A glutamate on a strand of the target, a DUF6086 family protein from Glycomycetaceae, marked the site addressed by this 118-residue nanobody (VHH). Aspartates lay nearby, alongside a largely nonpolar surface of proline, valine, alanine and isoleucine. Every structure described here was computed rather than measured, as was every gain, loss or lack of change in binding.

Target sequence: MSFVFDVHDETVWSPSSRVGRLYVDTAETLSRFGAVPSGLVAIASDMYELDPITFPSFVRTLLDEQSIAHPIYTVLIEGFVLTSGVMMERGGIGDDAVATVIARFPTRSTEIGRAMPRL

Starting nanobody sequence: QVQLVETGGGLVQAGGSLRLSCATSGFTGEITLSGWYRQAPGKERELVASIDNGGYTAYADSVKGRFTISRDNAKNTISLEMNSLKPDDTAVYYCNIKEYGRRGGDNWGQGTQVTVSS

Structure prediction before any mutation:
Amino acid sequence: MSFVFDVHDETVWSPSSRVGRLYVDTAETLSRFGAVPSGLVAIASDMYELDPITFPSFVRTLLDEQSIAHPIYTVLIEGFVLTSGVMMERGGIGDDAVATVIARFPTRSTEIGRAMPRL
Amino acid sequence: QVQLVETGGGLVQAGGSLRLSCATSGFTGEITLSGWYRQAPGKERELVASIDNGGYTAYADSVKGRFTISRDNAKNTISLEMNSLKPDDTAVYYCNIKEYGRRGGDNWGQGTQVTVSS
């Protein structure tokens, strides 16, 4: 079984259920940490939409200049923001957030997308 | 069907305040995200503020510190308190909600006009 992540009714990532659950649970944790809405909108237990405005705002909050100055903080959020960046780029949303992720992790941004099936 | 009714708009001078209200009804699932949006003539609709079911809020940079979103679950209303209004805040304001089990809300009300003079 797999999870589905959509932007504007188009699937941008369809991971295994284990990976999908981990991603969603991570987003919920980071939402609490940042005290902001994540913008991940549950359609079903294994199907989510990325709100085209709130979700990029959430990612930008995680990447604020003060926070990313801490190397361990950056390491802890890296997998999440890289994955989020690929989905936003595929969905054509959050151009500024996508650019920030790519600038911060240029090599890893290319590599992560290769492991993220759309179907 | 989800129904959304925006009220509280009007004409106000720069530096003034307004409080917008959104009556929500017709939903059957949990509301997971609520927001206020605005659209000026010739521009795309943009998010002004959002609030989730945990009470966390986010704001557009242009309104941070001046606007406050809140939600009253007992009355099914979403409010936007707008202070220190600027002419650039002039727009039609819309509310919207995201409901568990329903794909994105493309059901919009008529909105309420906010006009900030001078």

Numbering is sequential along each chain and follows no antibody scheme. In the starting model, the binder's CDR3 met the acidic residues: Lys98 formed a salt bridge with target Asp51, Arg103 paired with target Asp6, Asp9 and Glu49, and the Gly104 backbone hydrogen-bonded to that same glutamate. Binder Tyr100 and Gly101 ran along target residues 42 to 45. In CDR1 and CDR2, Leu33, Asp52 and Ala58 gathered around target Pro37, while Tyr56 lay against target Arg32, Ala35 and Val36. Framework Tyr37 and Leu47 covered target Ile53.

All edits were made in the binder and compared with the incumbent, the best design at that point, initially the starting sequence.

## Trial 1

When the binder took on p.Asp52Asn/p.Arg103Thr, its predicted engagement with the target was greatly impaired. No reliable complex emerged. In CDR2, Asp52 had rested on target Pro37; in CDR3, Arg103 had paired with target Asp6, Asp9 and Glu49. Short, neutral threonine cannot form such salt bridges, a plausible but unisolated cause.

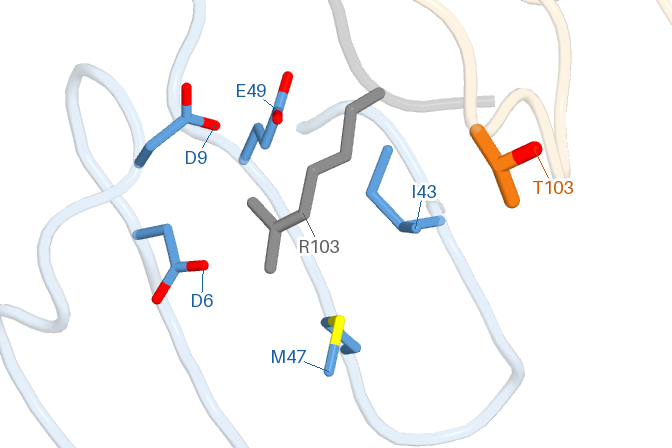
p.Arg103Thr overlaid on the incumbent's pose near target Asp6, Asp9 and Glu49, with the old side chain gray, the new one orange and target residues blue. In every panel, a dashed line is a polar contact in that particular model; the text follows the consensus of the predictions, so the two can differ.

## Trial 2

The status of p.Asp52Asn/p.Gly101Ser was a predicted affinity far below the incumbent's. The variant could not be placed with confidence. Gly101 had hydrogen-bonded, backbone to backbone, with target Ile43, and adding a side chain may have crowded this close approach. Removal of the Asp52 charge beside target Pro37 could also have contributed.

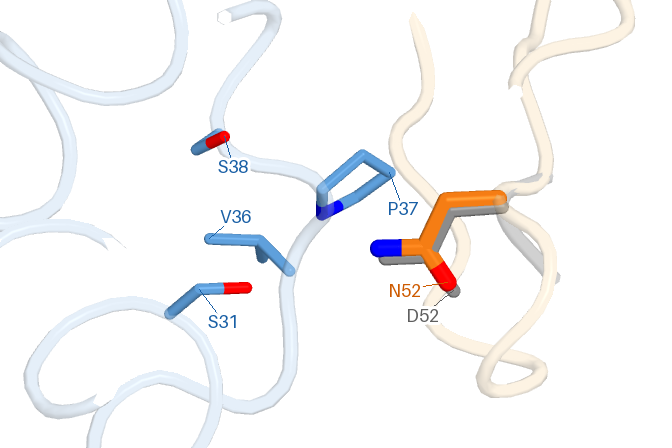
p.Asp52Asn overlaid on the incumbent's pose near target Val36, Pro37 and Ser38.

## Trial 3

p.Tyr100Phe/p.Arg103Ile was predicted to weaken affinity severely. No dependable binding mode was found. Phenylalanine retained the ring that had lain against target Ala42 and Ala44, but lacked the hydroxyl, a possible source of the hydrogen bond to the target Ser45 backbone. Isoleucine at 103 offered the target's acidic cluster no countercharge, arguably the greater chemical change.

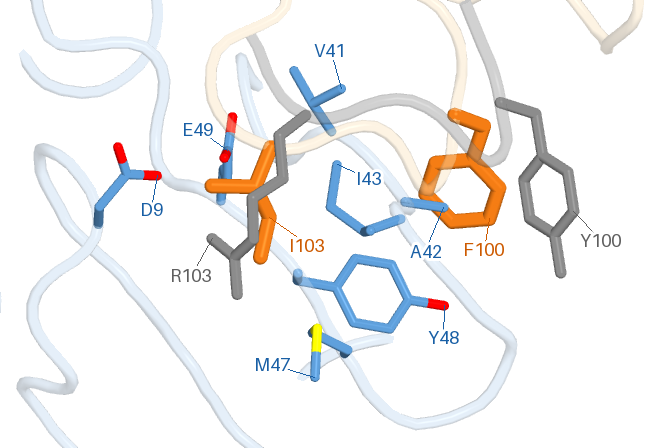
p.Tyr100Phe/p.Arg103Ile overlaid on the incumbent's pose near target Asp9, Ala42, Ile43 and Glu49.

## Trial 4

In short, p.Asp52Asn/p.Gly104Ser likely meant much worse binding. The model did not settle on a pose. Gly104 had bound target Glu49 through its backbone, which serine could in principle also do. Asn52, at the position beside target Pro37, had now accompanied the same result with several different partners, making it suspect, although it was never tested alone.

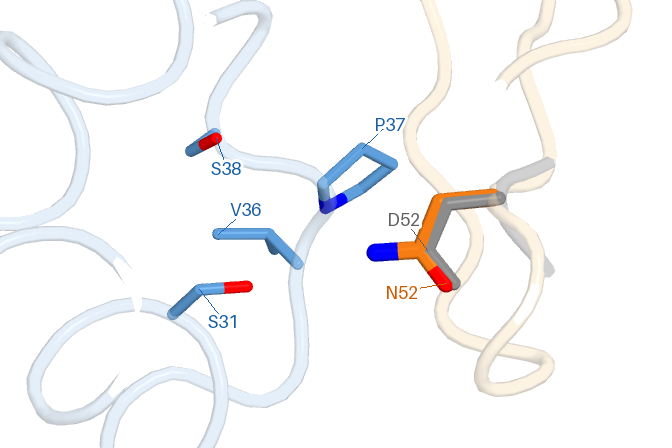
p.Asp52Asn overlaid on the incumbent's pose near target Ser31, Val36 and Pro37.

## Trial 5

The p.Thr57Val/p.Arg103Gly variant's affinity probably sank below the incumbent's. In CDR2, valine only grazed target Ala35, Val36 and Pro37, as the similarly shaped threonine had. Gly103, however, gave up the salt bridges to target Asp6, Asp9 and Glu49 and merely brushed Ile43 and Glu49. The lost charge pairing was the likelier explanation.

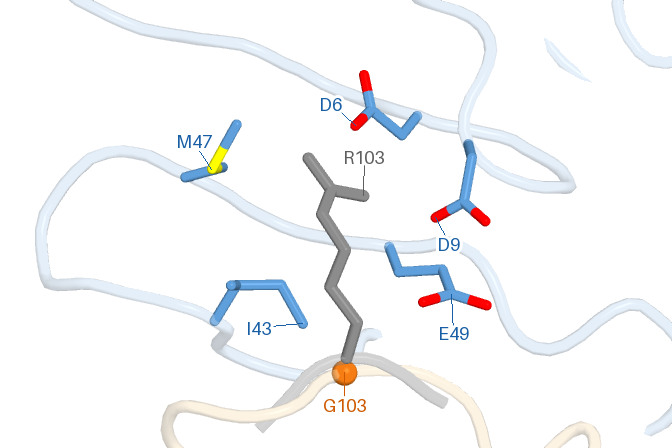
p.Arg103Gly near target Asp6, Asp9, Ile43 and Glu49.

## Trial 6

With p.Asp52Gly/p.Tyr100Val in the binder, modelled engagement was heavily impaired. No credible arrangement of the chains resulted. Glycine removed the side chain next to target Pro37, and valine was much smaller than the ring that had covered target Ala42 and Ala44. Their separate effects could not be resolved.

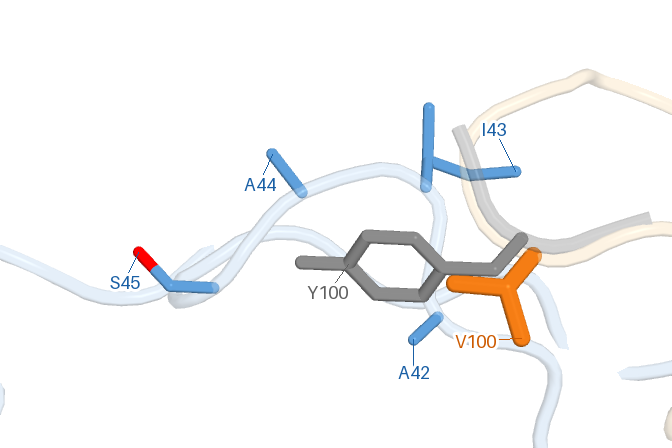
p.Tyr100Val near target Ala42, Ile43, Ala44 and Ser45.

## Trial 7

For p.Tyr100Ile/p.Arg102Phe, computed affinity was diminished versus the incumbent. Ile100 made only faint contact with target Ala42, losing the tyrosine's contact with Ala44 and its hydrogen bond to Ser45. Phe102, like the arginine before it, skimmed target Ile43. Either the reduced contact or the removal of a positive charge near an acidic surface might have mattered.

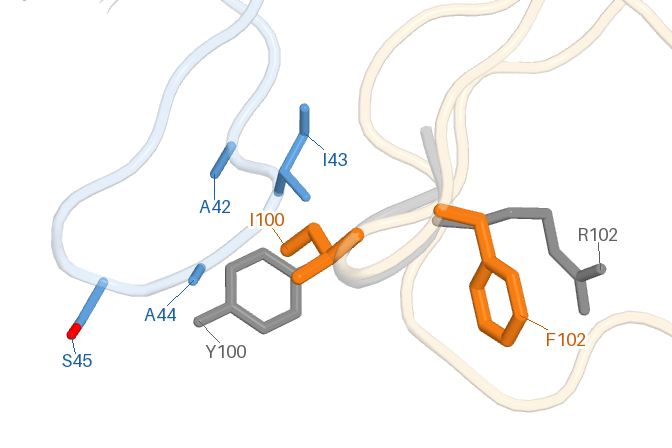
p.Tyr100Ile/p.Arg102Phe near target Ala42, Ile43, Ala44 and Ser45.

## Trial 8

p.Lys98Arg/p.Gly104Arg was predicted to improve affinity for the target. Arg98 retained the lysine's contact with target Val41 and salt bridge to Asp51, and its broader guanidinium group also reached Glu49. Arg104 kept the backbone hydrogen bond to target Glu49 while adding a salt bridge to Asp51 and packing against Pro52. Binder Gly101 gained a backbone hydrogen bond with target Ala42. Fuller pairing of the carboxylates and added packing plausibly explained the gain, and both edits were carried forward in the new incumbent.

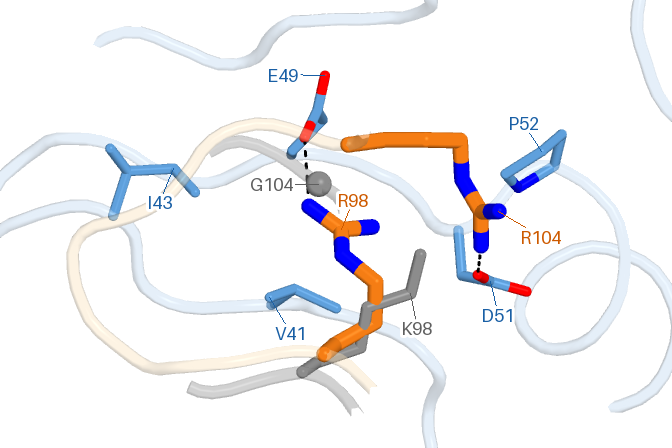
p.Lys98Arg/p.Gly104Arg near target Val41, Glu49, Asp51 and Pro52.

## Trial 9

The short account of p.Asp52Gly/p.Tyr100Lys was likely worse binding. Gly52 scarcely reached target Pro37, and binder Tyr56 also lost contact with that proline, although Leu33 gained it. Lys100 lay against target Ala42 but no longer Ala44, and these alanines offered its charge no partner. Looser packing around the proline may have contributed.

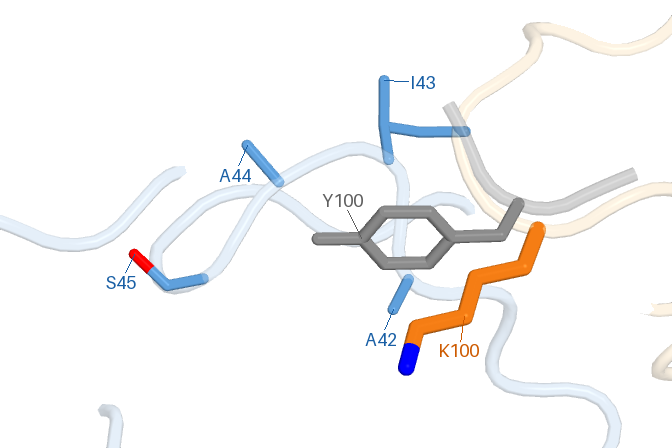
p.Tyr100Lys near target Ala42, Ile43 and Ala44.

## Trial 10

The affinity of the p.Ala58Asp/p.Arg104Gly variant probably fell far below the incumbent's. The binder adopted a different pose. In CDR2, Ala58 had sat against target Pro37, whereas Asp58 touched target Met1 and hydrogen-bonded to its backbone. Gly104 kept none of the arginine's contacts with target Glu49, Asp51 and Pro52. Since glycine had been compatible with the starting pose, a carboxylate facing the nonpolar proline may have helped displace the binder.

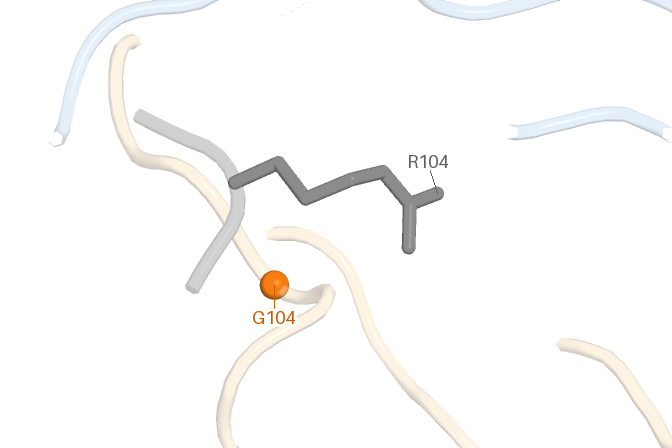
p.Arg104Gly, with the incumbent overlaid on the variant's pose and no target residue close enough to draw.

## Trial 11

Once the binder carried p.Thr57Phe/p.Arg98Met, its expected engagement was sharply impaired. Phe57 remained peripheral to target Ala35, Val36 and Pro37. Met98 still lay against target Val41, Glu49 and Asp51, but without salt bridges. The backbone hydrogen bonds from binder Gly101 to target Ala42 and from binder Arg104 to target Glu49 also disappeared. This suggested that the charge at 98 helped hold CDR3 in place.

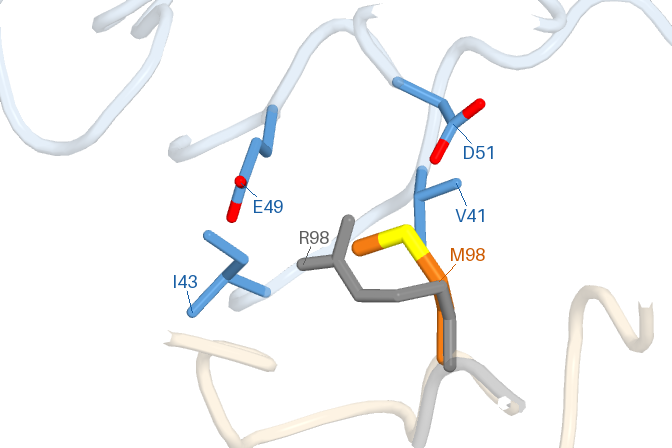
p.Arg98Met near target Val41, Glu49 and Asp51.

## Trial 12

Under p.Tyr56Phe/p.Tyr100His, predicted affinity was retained at about the incumbent's level. In CDR2, Phe56 preserved the tyrosine's packing against target Arg32, Ala35, Val36 and Pro37, so the hydroxyl appeared dispensable. His100 lost target Ala44 and only brushed Ala42, suggesting that close contact there was not essential. Neither edit was carried forward.

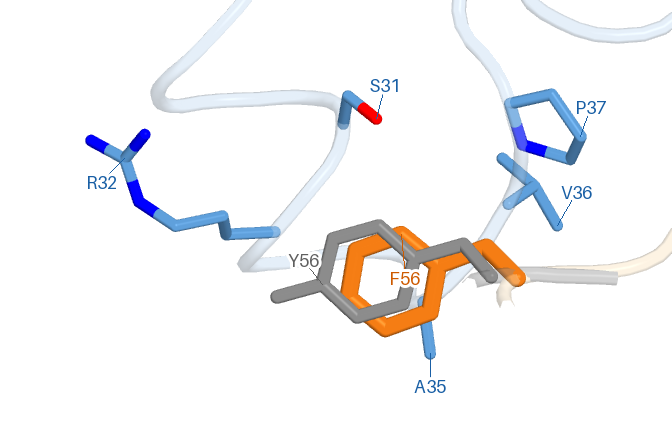
p.Tyr56Phe near target Arg32, Ala35, Val36 and Pro37.

## Trial 13

p.Leu33Phe/p.Arg103Lys greatly weakened computed affinity. The binder docked differently. In CDR1, Leu33 had fitted against target Asp51 and Thr54, whereas Phe33 only grazed target Asp46. Lys103 touched target Glu10 instead of pairing with Asp6 and Asp9. The ring may have been too bulky, or lysine a poor substitute for arginine's forked hydrogen-bonding group despite its equal charge.

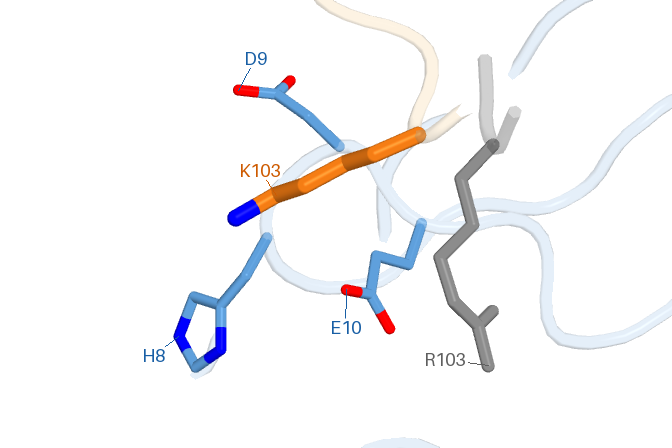
p.Arg103Lys near target His8, Asp9 and Glu10, with the incumbent overlaid on the variant's pose.

## Trial 14

In brief, p.Leu33Pro/p.Ser50Arg likely gave far worse binding. No trustworthy pose was obtained. Proline removed the leucine side chain from target Asp51 and Thr54 and could have distorted CDR1. In CDR2, a long, charged arginine replaced a small serine that had lightly touched target Pro37 and Thr54, possibly overfilling the space.

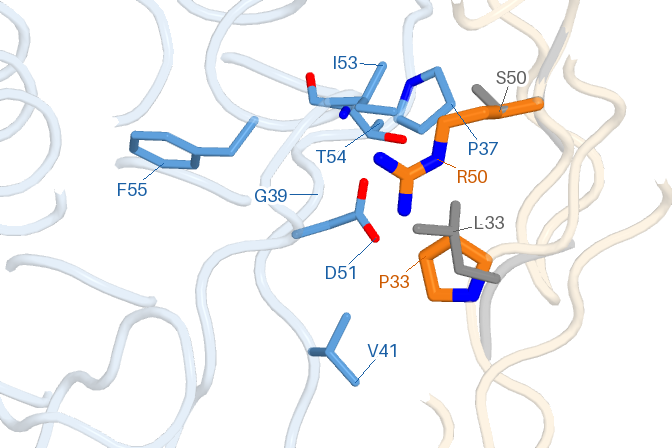
p.Leu33Pro/p.Ser50Arg overlaid on the incumbent's pose near target Pro37, Asp51 and Thr54.

## Trial 15

The p.Gly54Lys/p.Arg104Gly variant's affinity probably dropped well beneath the incumbent's, by a large margin. Its placement on the target was unresolved. Gly54, in CDR2, had made no consistent target contact, so contacts could not explain any effect there. Reverting 104 to glycine removed the side chain that had engaged target Asp51 and Pro52, the more evident loss.

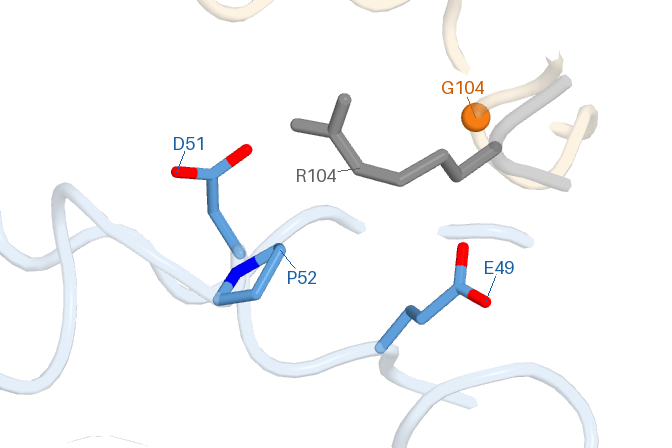
p.Arg104Gly overlaid on the incumbent's pose near target Glu49, Asp51 and Pro52.

## Trial 16

When the binder acquired p.Arg103Ala/p.Arg104Pro, predicted engagement was severely impaired. The pose shifted. Ala103 lay against target Asp6, Asp9 and Glu10, with a backbone hydrogen bond to Asp9 but no salt bridges. Pro104, which lacks an amide hydrogen, left target Glu49, Asp51 and Pro52 for Val4 and Met47. Binder Arg98, Gly101 and Tyr56 lost their respective links to target Glu49, Ala42 and Pro37. The new contacts apparently could not replace the charge pairing.

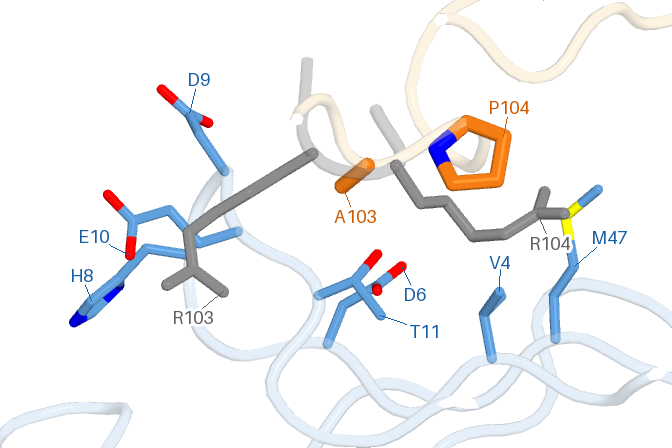
p.Arg103Ala/p.Arg104Pro near target Val4, Asp6, Asp9 and Met47, with the incumbent overlaid on the variant's pose.

## Trial 17

The status of p.Tyr56Met/p.Arg103Phe was diminished predicted affinity versus the incumbent. Met56 covered the same target residues as the tyrosine: Arg32, Ala35, Val36 and Pro37. Phe103 exchanged the salt bridges to target Asp6 and Asp9 for nonpolar contact with Ile43 and Met47, seemingly an unfavorable trade. Binder Leu33 and Ala58 gained contact with target Pro37 and Val36, respectively, without offsetting it.

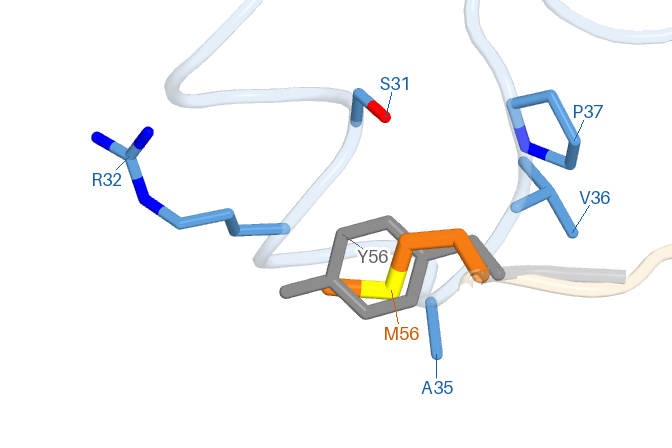
p.Tyr56Met near target Arg32, Ala35, Val36 and Pro37.

## Trial 18

p.Tyr100Ile/p.Arg104Tyr improved modelled affinity for the target. Tyr104 gave up the salt bridge to target Asp51, but kept the backbone hydrogen bond to Glu49 and packed against His8 as well as Pro52, both good partners for an aromatic ring. Ile100 lost target Ala44 and just touched Ala42. Elsewhere, binder Thr32 gained target Val41, and binder Leu33 and Ala58 gained target Pro37 and Val36, respectively, while Tyr56 and Ala58 left the proline.

Since Ile100 had also appeared in the less favorable variant of trial 7, Tyr104 was the likelier contributor, although neither was isolated. Both edits were carried forward in the new incumbent.

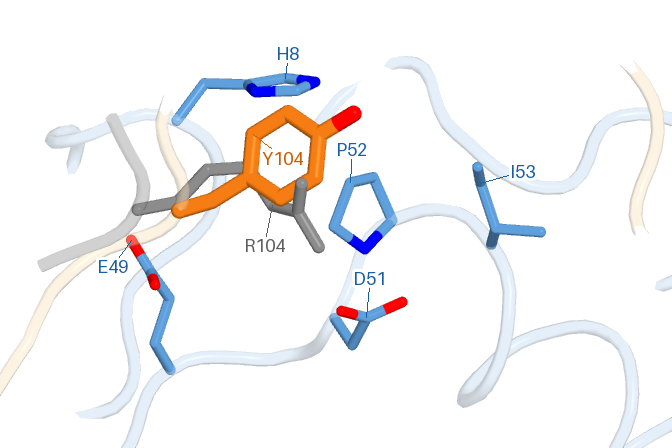
p.Arg104Tyr near target His8, Glu49, Asp51 and Pro52.

## Trial 19

Put briefly, p.Leu33Gln/p.Tyr104Leu likely meant much worse binding. No well-supported complex was found. Glutamine introduced a polar amide where leucine had packed against target Pro37, Asp51 and Thr54. Leucine at 104 lacked the flat ring that had met target His8 and Pro52. Either change could have unseated the binder.

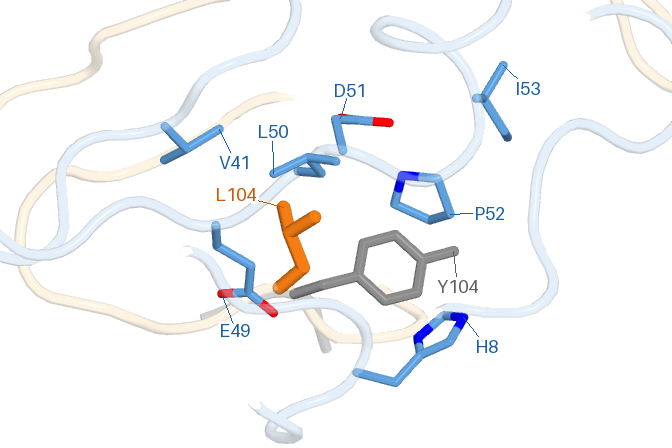
p.Tyr104Leu overlaid on the incumbent's pose near target His8, Glu49 and Pro52.

## Final design and preferences of the target

The best design overall came from trial 18 and differed from the start by p.Lys98Arg/p.Tyr100Ile/p.Gly104Tyr. Its predicted binding was far better than the starting design's, and its interface was modelled with moderate confidence.

Final nanobody sequence: QVQLVETGGGLVQAGGSLRLSCATSGFTGEITLSGWYRQAPGKERELVASIDNGGYTAYADSVKGRFTISRDNAKNTISLEMNSLKPDDTAVYYCNIREIGRRYGDNWGQGTQVTVSS

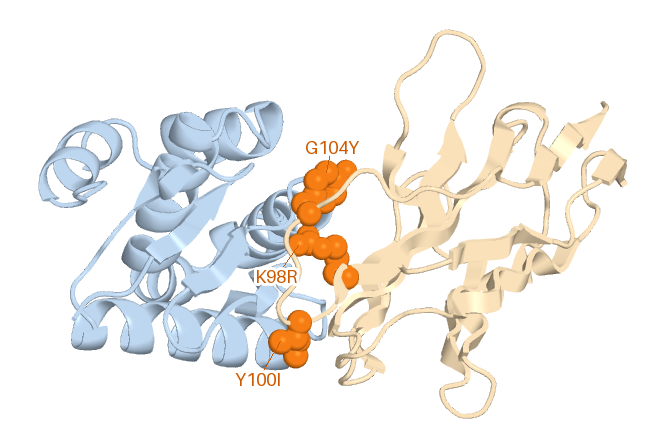
The whole final complex, with the target pale blue, the binder pale orange and side chains that differ from the start as orange spheres.

Because edits came in pairs, preferences at single positions remained inferences. The predictions favored a CDR3 with arginine at 98, facing target Glu49 and Asp51, and at 103, facing target Asp6, Asp9 and Glu49. Every variant that replaced Arg103 fared worse, even with lysine. At 104 they favored tyrosine, or else arginine, packed against target Pro52 with its backbone bonded to Glu49. Glycine at 101 suited the close backbone approach to target Ala42, whereas position 100 did not require tyrosine.

Around target Val36 and Pro37, the predictions favored retaining binder Leu33, Asp52, a small Ala58 and an aromatic ring at 56, with framework Tyr37 against target Ile53. They argued against neutral side chains at 98 or 103, proline at 33 or 104, and new charges at 50 or 58 beside the target's nonpolar surface.